Nanobody substitutions against an Endozoicomonas glutaredoxin

A tyrosine on a β-strand of this Endozoicomonas glutaredoxin sits at the centre of the site, where the nanobody's framework, CDR2 and CDR3 all meet it. Every structure and outcome here comes from prediction, and none has been measured at the bench.

Target sequence: MFKLKTVMLFLLALFVYQKWDLINNYFNPPPDFSVQHGGKVILYSAEWCGYCKETRKLLEHQNIPFYEYDIEKSAEGFKQFKRLKGKGVPLVFIGGEVVRGYDPSQILRLANEH

Starting nanobody: QVQLQESGGGLVQAGGSLRVSCAASGRSVSEYAMAWFRQAPGKEREFLAAMASERFISYGDSVRGRFTISRDYAKNSVDLQLDGLRPEDTAVYYCAAGPRYSESDDPDRYDYWGQGTQVTVSS

Predicted structure:
């Protein structure tokens, strides 16, 4: 009895830990700034950012329409970046989700789902 | 190798309207993300509007609801309708073209520019 209840609680904790981003996103979805850009993907970038250039190239090569904010030049872009809890660039809003850092496989997955 | 020429600027009273036009030559406007910027003396260029397609249109916050971007395939042009004009809208208005799927409020993301057309709004 004790060992079975302990194992079930441990497995539940592992499940919550592994799925935490999904659970949190379901209850606290990020703000959807794409509505002001016709539903486009939004790329938050900076001029010095090499991975931002790679992300831009990916979006262009895949013919994925996007709107780009330079967070150092655009007051609106920086405000959105903070609202999305951005900590670094690139940051990509796609399919109602936020992709943090350079992650081409996640971008392609979310583009195909939407 | 697209060439852009703005027209339609002029002097207008506050509350009035103007339509500025960006005629493209060499290539079709449909091959680009087309944008409008403006620059007043002593200020940085300000993003006004961008259009990658009829479904993908963006506006700067200062002009949303007053300015309307559209395109005219017969004239191969991209137009900006300026309504509710104010003295602070006085500037040189520039048309720009960049990669079709990558709109931006950053002027450095646009490869081709027109010479600009002056819009002056009097009190």
């Amino acid at each position: 009895m004790f060992k079975l209840k302990t194992v079930m609680l441990f497995l539940l904790a592992l499940f919550v830990y592994q799925k935490w981003d999904l659970i949190n996103n379901y209850f606290n979805p990020p703000p959807d700034f794409s509505v002001q850009h016709g539903g486009k993907v939004i790329l938050y970038s900076a001029e010095w950012c090499g991975y931002c250039k790679e992300t831009r190239k990916l979006l262009e090569h895949q013919n994925i329409p996007f709107y780009e904010y330079d967070i150092e030049k655009s007051a609106e872009g920086f405000k959105q970046f903070k609202r999305l809890k951005g900590k670094g660039v690139p940051l990509v809003f796609i399919g109602g989700e936020v992709v943090r850092g350079y992650d081409p496989s996640q971008i392609l997955r979310l583009a195909n789902e939407h | 190798q697209v060439q852009l020429q703005e027209s339609g600027g002029g002097l207008v009273q506050a509350g009035g309207s103007l339509r500025v036009s960006c005629a493209a030559s060499g290539r079709s406007v449909s091959e680009y993300a087309m944008a409008w910027f403006r620059q007043a003396p002593g200020k940085e260029r300000e993003f006004l509007a961008a259009m990658a397609s009829e479904r993908f249109i963006s506006y700067g916050d200062s002009v949303r609801g007053r300015f309307t971007i559209s395109r005219d395939y017969a004239k191969n042009s991209v137009d900006l309708q300026l309504d509710g004009l104010r003295p602070e809208d006085t500037a040189v208005y520039y048309c720009a073209a960049g990669p079709r799927y990558s709109e931006s409020d950053d002027p450095d993301r646009y490869d081709y520019w027109g010479q600009g057309t002056q819009v002056t709004v009097s009190s």

Numbering is sequential along each chain and follows no antibody scheme. The tyrosine is the target's Y67, in the strand from F66 to D70. The binder's CDR3 runs along this strand, while CDR2 lies by the target's H37 and K40. Each candidate is built on, and compared with, the best design so far, called the incumbent. Substitutions are always in the binder.

S104W, in CDR3, gives a poorer predicted binder. The serine hydrogen-bonds to the backbone of the target's E68, whereas the tryptophan variant has no reliable placement. A bulky indole probably cannot stand in for a small hydroxyl so close to the strand.

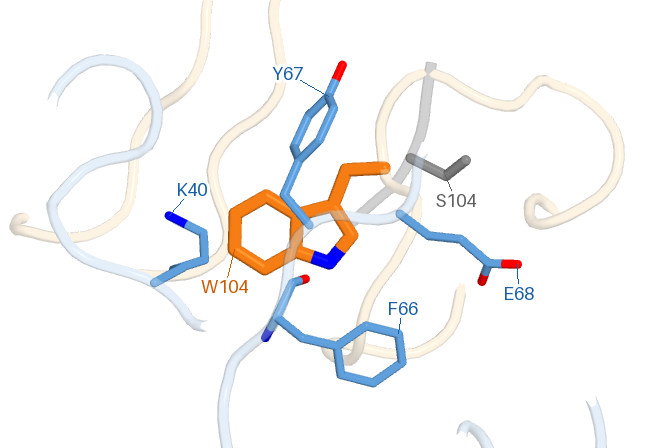
S104W overlaid on the earlier pose near target F66, Y67 and E68, with the old side chain gray, the new one orange and target residues blue. These views use one predicted model apiece and draw its polar contacts as dashes; the discussion ignores those that don't recur across predictions.

With Y101D, also in CDR3, the candidate is a poorer predicted binder. The tyrosine rests against the target's N63 and P65 and pairs its backbone with F66. The aspartate variant does not settle into a clear complex, perhaps because it gives up the ring and brings a negative charge near the target's E60.

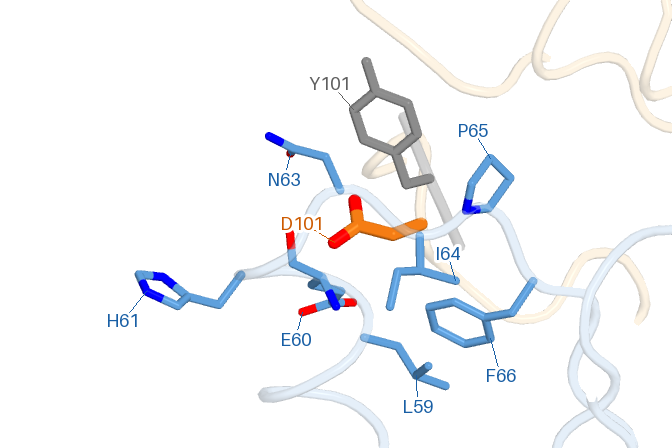
Y101D overlaid on the earlier pose, with target E60, N63, P65 and F66.

F56L, in CDR2, makes a poorer predicted binder. The phenylalanine covers the target's G38, K40 and P65, and with leucine the binding mode becomes uncertain. Leucine is still hydrophobic, so this patch may need the flat face of a ring.

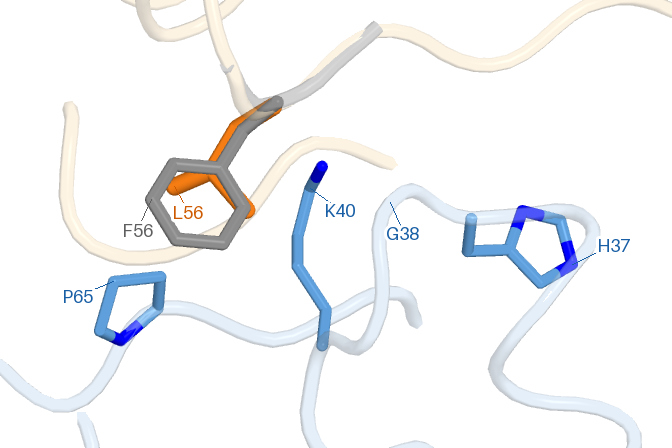
F56L overlaid on the earlier pose, with target H37, G38, K40 and P65.

S58G+R109A is a much poorer predicted binder. In CDR2, S58 hydrogen-bonds to the target's H37 and touches Y67. In CDR3, R109 forms a salt bridge with the target's E68, despite lying against the like-charged R56. Neither replacement can make those polar interactions, and no dependable complex emerges, but the blame cannot be divided.

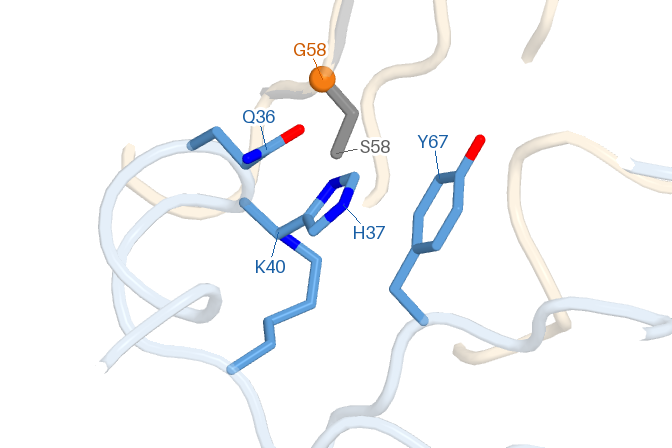
S58G overlaid on the earlier pose, with target H37, K40 and Y67.

S58D+D105S yields a much poorer predicted binder. D105, in CDR3, lies against the target's Y67 and Y69, hydrogen-bonds to S74 and reaches Y67 through its backbone. The pair removes that carboxylate and puts another where S58 meets the target's H37. Either change could account for the unresolved binding mode.

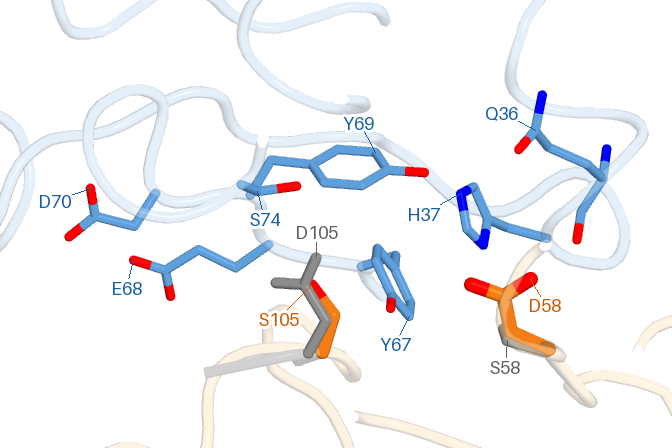
S58D+D105S overlaid on the earlier pose, with target H37, Y67, Y69 and S74.

D108T, in CDR3, produces a much poorer predicted binder. The aspartate forms a salt bridge with the target's K73 while sitting near the like-charged E47. Neutral threonine gives up both attraction and repulsion, and the variant cannot be placed reliably, suggesting that the salt bridge matters more.

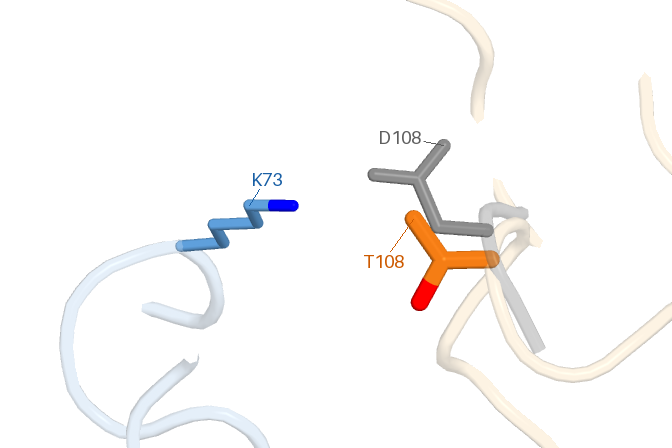
D108T overlaid on the earlier pose, with target K73.

The D106Y candidate is a poorer predicted binder. This CDR3 aspartate also bridges to the target's K73, with the acidic D70 close by. Tyrosine leaves the complex ill-defined, and either its bulk or the lost charge could be responsible.

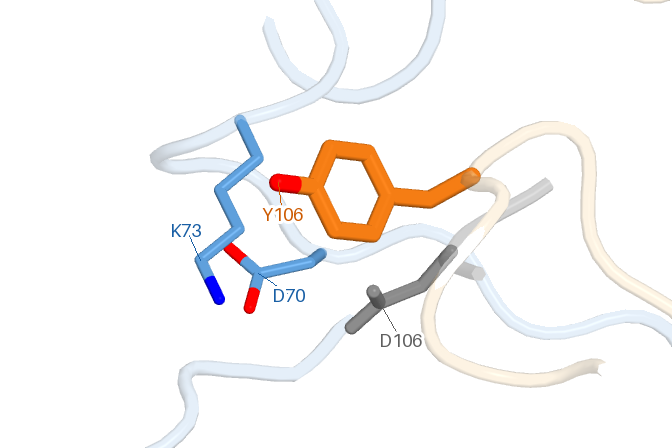
D106Y with target D70 and K73.

V29I+E103L is a much better predicted binder and becomes the incumbent. Position 29, in CDR1, has no consistent target contact with either side chain. In CDR3, L103 loses the glutamate's salt bridge to the target's K40 but keeps the backbone bonds to F66 and E68 and the contact with Y67. The binder's F56 gains contact with the target's H37 and F66, while S102 stops resting against E60. Leucine plausibly suits the aromatic surface of Y67 better than a carboxylate does, though neither substitution is tested alone.

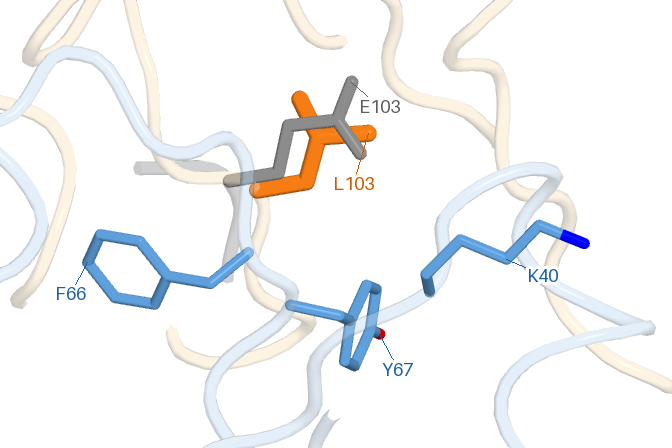
E103L with target K40, F66 and Y67.

S104T+R109W gives a much poorer predicted binder. In the incumbent, S104 both touches the target's E68 and bonds to its backbone, while R109 shows only its proximity to R56. The variant has no convincing pose. A branched side chain may crowd the strand, or the lost positive charge may matter, and this pair cannot separate the two.

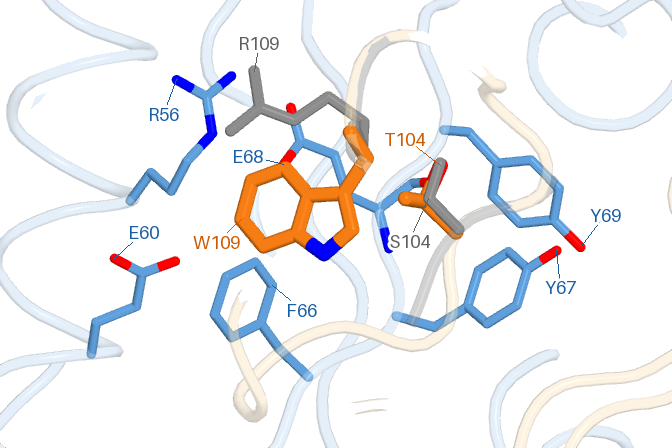
S104T+R109W overlaid on the earlier pose, with target R56, F66, Y67 and E68.

With D106R, the result is a much poorer predicted binder. Arginine lies against the target's D70 and K73 and bonds to the K73 backbone, but it replaces the aspartate's salt bridge with a meeting of positive charges. The added contact apparently fails to offset that repulsion and the extra length.

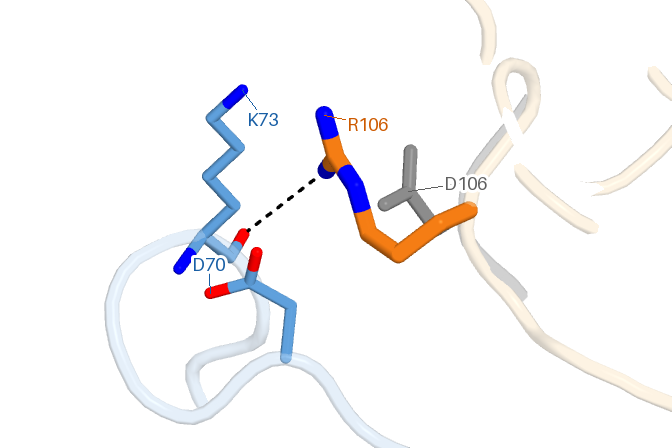
D106R with target D70 and K73.

D106H makes a poorer predicted binder. Histidine still touches the target's K73 and avoids the aspartate's repulsion from D70, but the salt bridge is gone. As with tyrosine, a ring may be too bulky here.

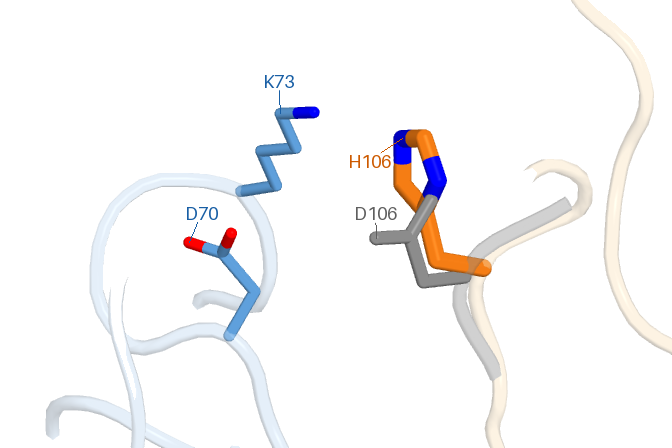
D106H with target D70 and K73.

R109D is a much poorer predicted binder. An acid might seem a good answer to the target's R56, which the arginine sits near, yet the variant finds no clear binding mode. The target's E68, the arginine's partner in the starting design, may repel the new carboxylate.

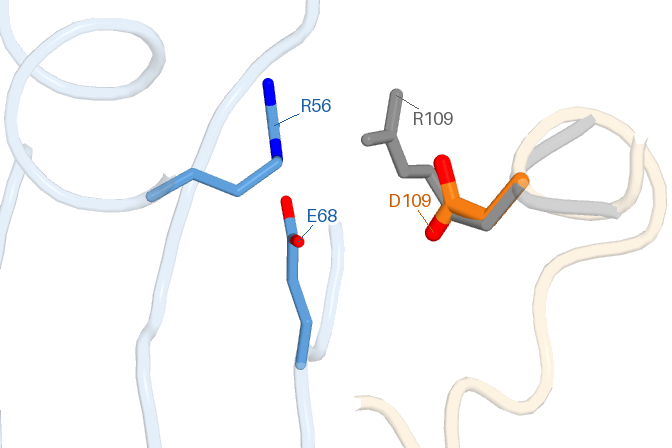
R109D overlaid on the earlier pose, with target R56 and E68.

P99S, in CDR3, yields a better predicted binder and is carried forward. Proline and serine both only graze the target's E60. The change shows at the binder's Y101, which leaves the target's P65, meets E60 and hydrogen-bonds to N63. Removing proline's backbone constraint may let the loop seat itself more comfortably.

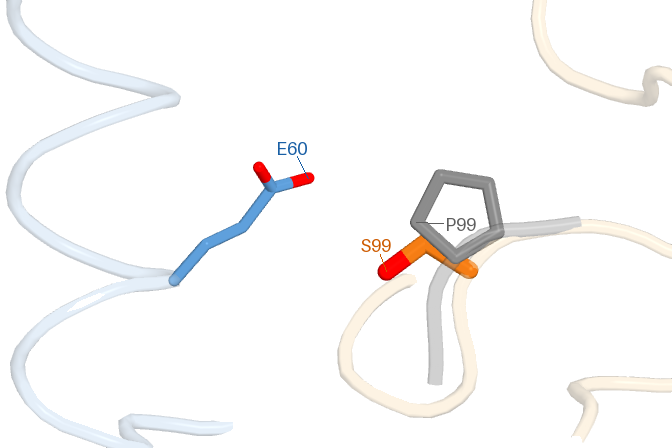
P99S with target E60.

The D106N candidate is a better predicted binder and takes over as incumbent. Asparagine merely brushes the target's D70 and K73, so both the repulsion and the salt bridge disappear. Unlike tyrosine, arginine and histidine, it keeps the aspartate's size. A compact, neutral side chain seems to suit the spot between these opposite charges, though the larger ones were tried on earlier incumbents.

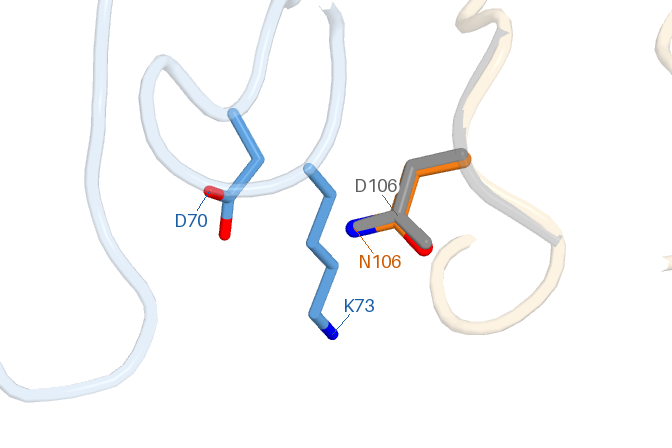
D106N with target D70 and K73.

F56W produces a poorer predicted binder. Tryptophan keeps the incumbent's contacts with the target's K40, P65 and F66 but loses H37 and Y67. Hydrogen bonds from the binder's R55 backbone to the target's K40, and from S99 to E60, also go, as does Y101's contact with E60. R109 does gain contact with the target's E68. Together with F56L, this suggests a space fitted to phenylalanine.

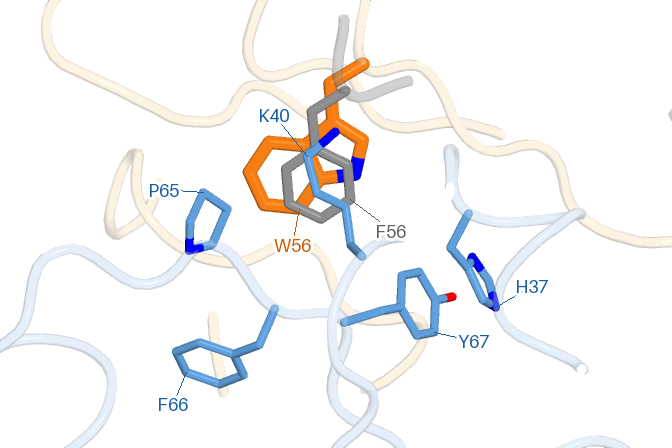
F56W with target H37, K40, P65, F66 and Y67.

S102L+R109K is about as good a predicted binder as the incumbent, which stays. In CDR3, L102 keeps the serine's contact with the target's F66 and adds E68, and K109 forms a salt bridge with E68 while remaining near R56. The binder's S104 stops resting against the target's E68, and D108 is no longer close to E47. Gains and losses may cancel. This is the only candidate to change position 109 without a setback, and the only one of them to keep its positive charge.

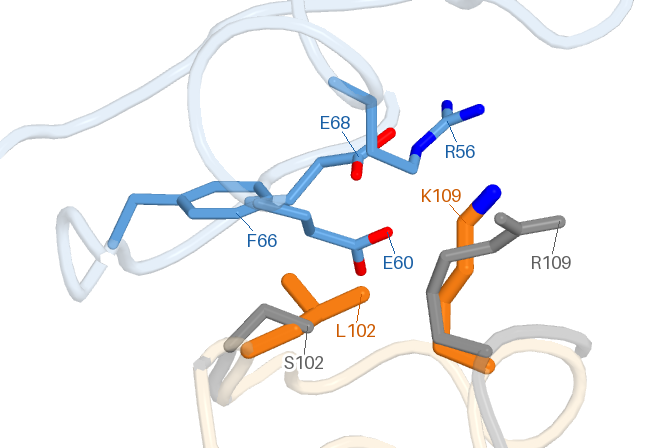
S102L+R109K with target R56, E60, F66 and E68.

D105R gives a much poorer predicted binder. The aspartate touches the target's Y69, hydrogen-bonds to S74 and bonds through its backbone to Y67, whereas the arginine variant cannot be positioned with confidence. A long, positive side chain probably fits badly where a short hydrogen-bond acceptor sits.

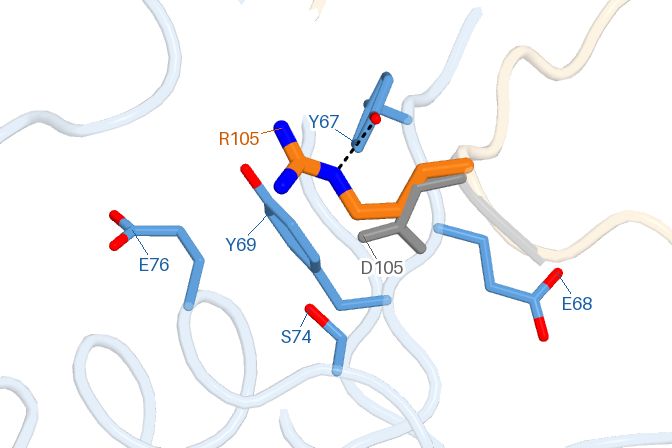
D105R overlaid on the earlier pose, with target Y67, Y69 and S74.

The best design overall carries V29I+P99S+E103L+D106N. It is a much better predicted binder than the starting nanobody, and its interface is modelled with confidence.

Final nanobody: QVQLQESGGGLVQAGGSLRVSCAASGRSISEYAMAWFRQAPGKEREFLAAMASERFISYGDSVRGRFTISRDYAKNSVDLQLDGLRPEDTAVYYCAAGSRYSLSDNPDRYDYWGQGTQVTVSS

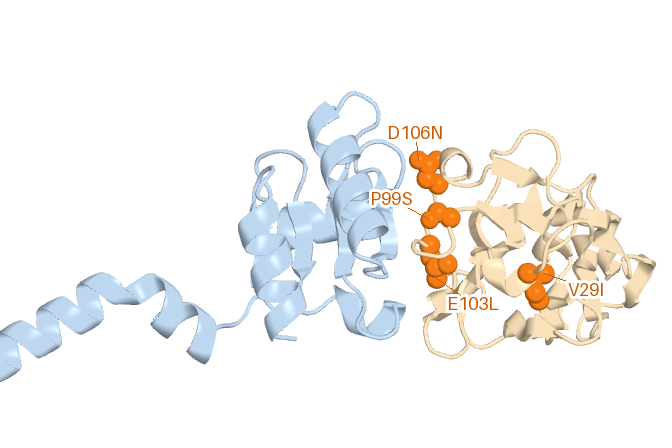
The whole final complex, with the target pale blue, the binder pale orange and the side chains that differ from the start as orange spheres.

The predictions favor a binder whose CDR3 pairs with the target's strand, through the backbones of positions 101 and 103 against F66 and E68. Along it they favor tyrosine at 101 beside the target's E60 and N63, a small hydroxyl at 104 for the E68 backbone, and aspartate at 105 for S74. Leucine at 103 against the target's Y67 is favored too, though it arrives together with V29I. Serine at 99 is preferred to proline and hydrogen-bonds to the target's E60 in the final model.

In CDR2, the predictions favor phenylalanine at 56, spanning the target's H37, K40 and P65 to Y67. Serine at 58 keeps a hydrogen bond to H37, though it is never changed alone. Around the target's K73 they favor an acid at binder position 108 and a compact, neutral amide at 106, and at 109 they favor a positive charge despite the nearby R56. The changes they disfavor are bulk at 104 or 106, arginine at 105, an acid at 101 or 109, loss of the acid at 108, and a smaller or larger hydrophobic side chain at 56.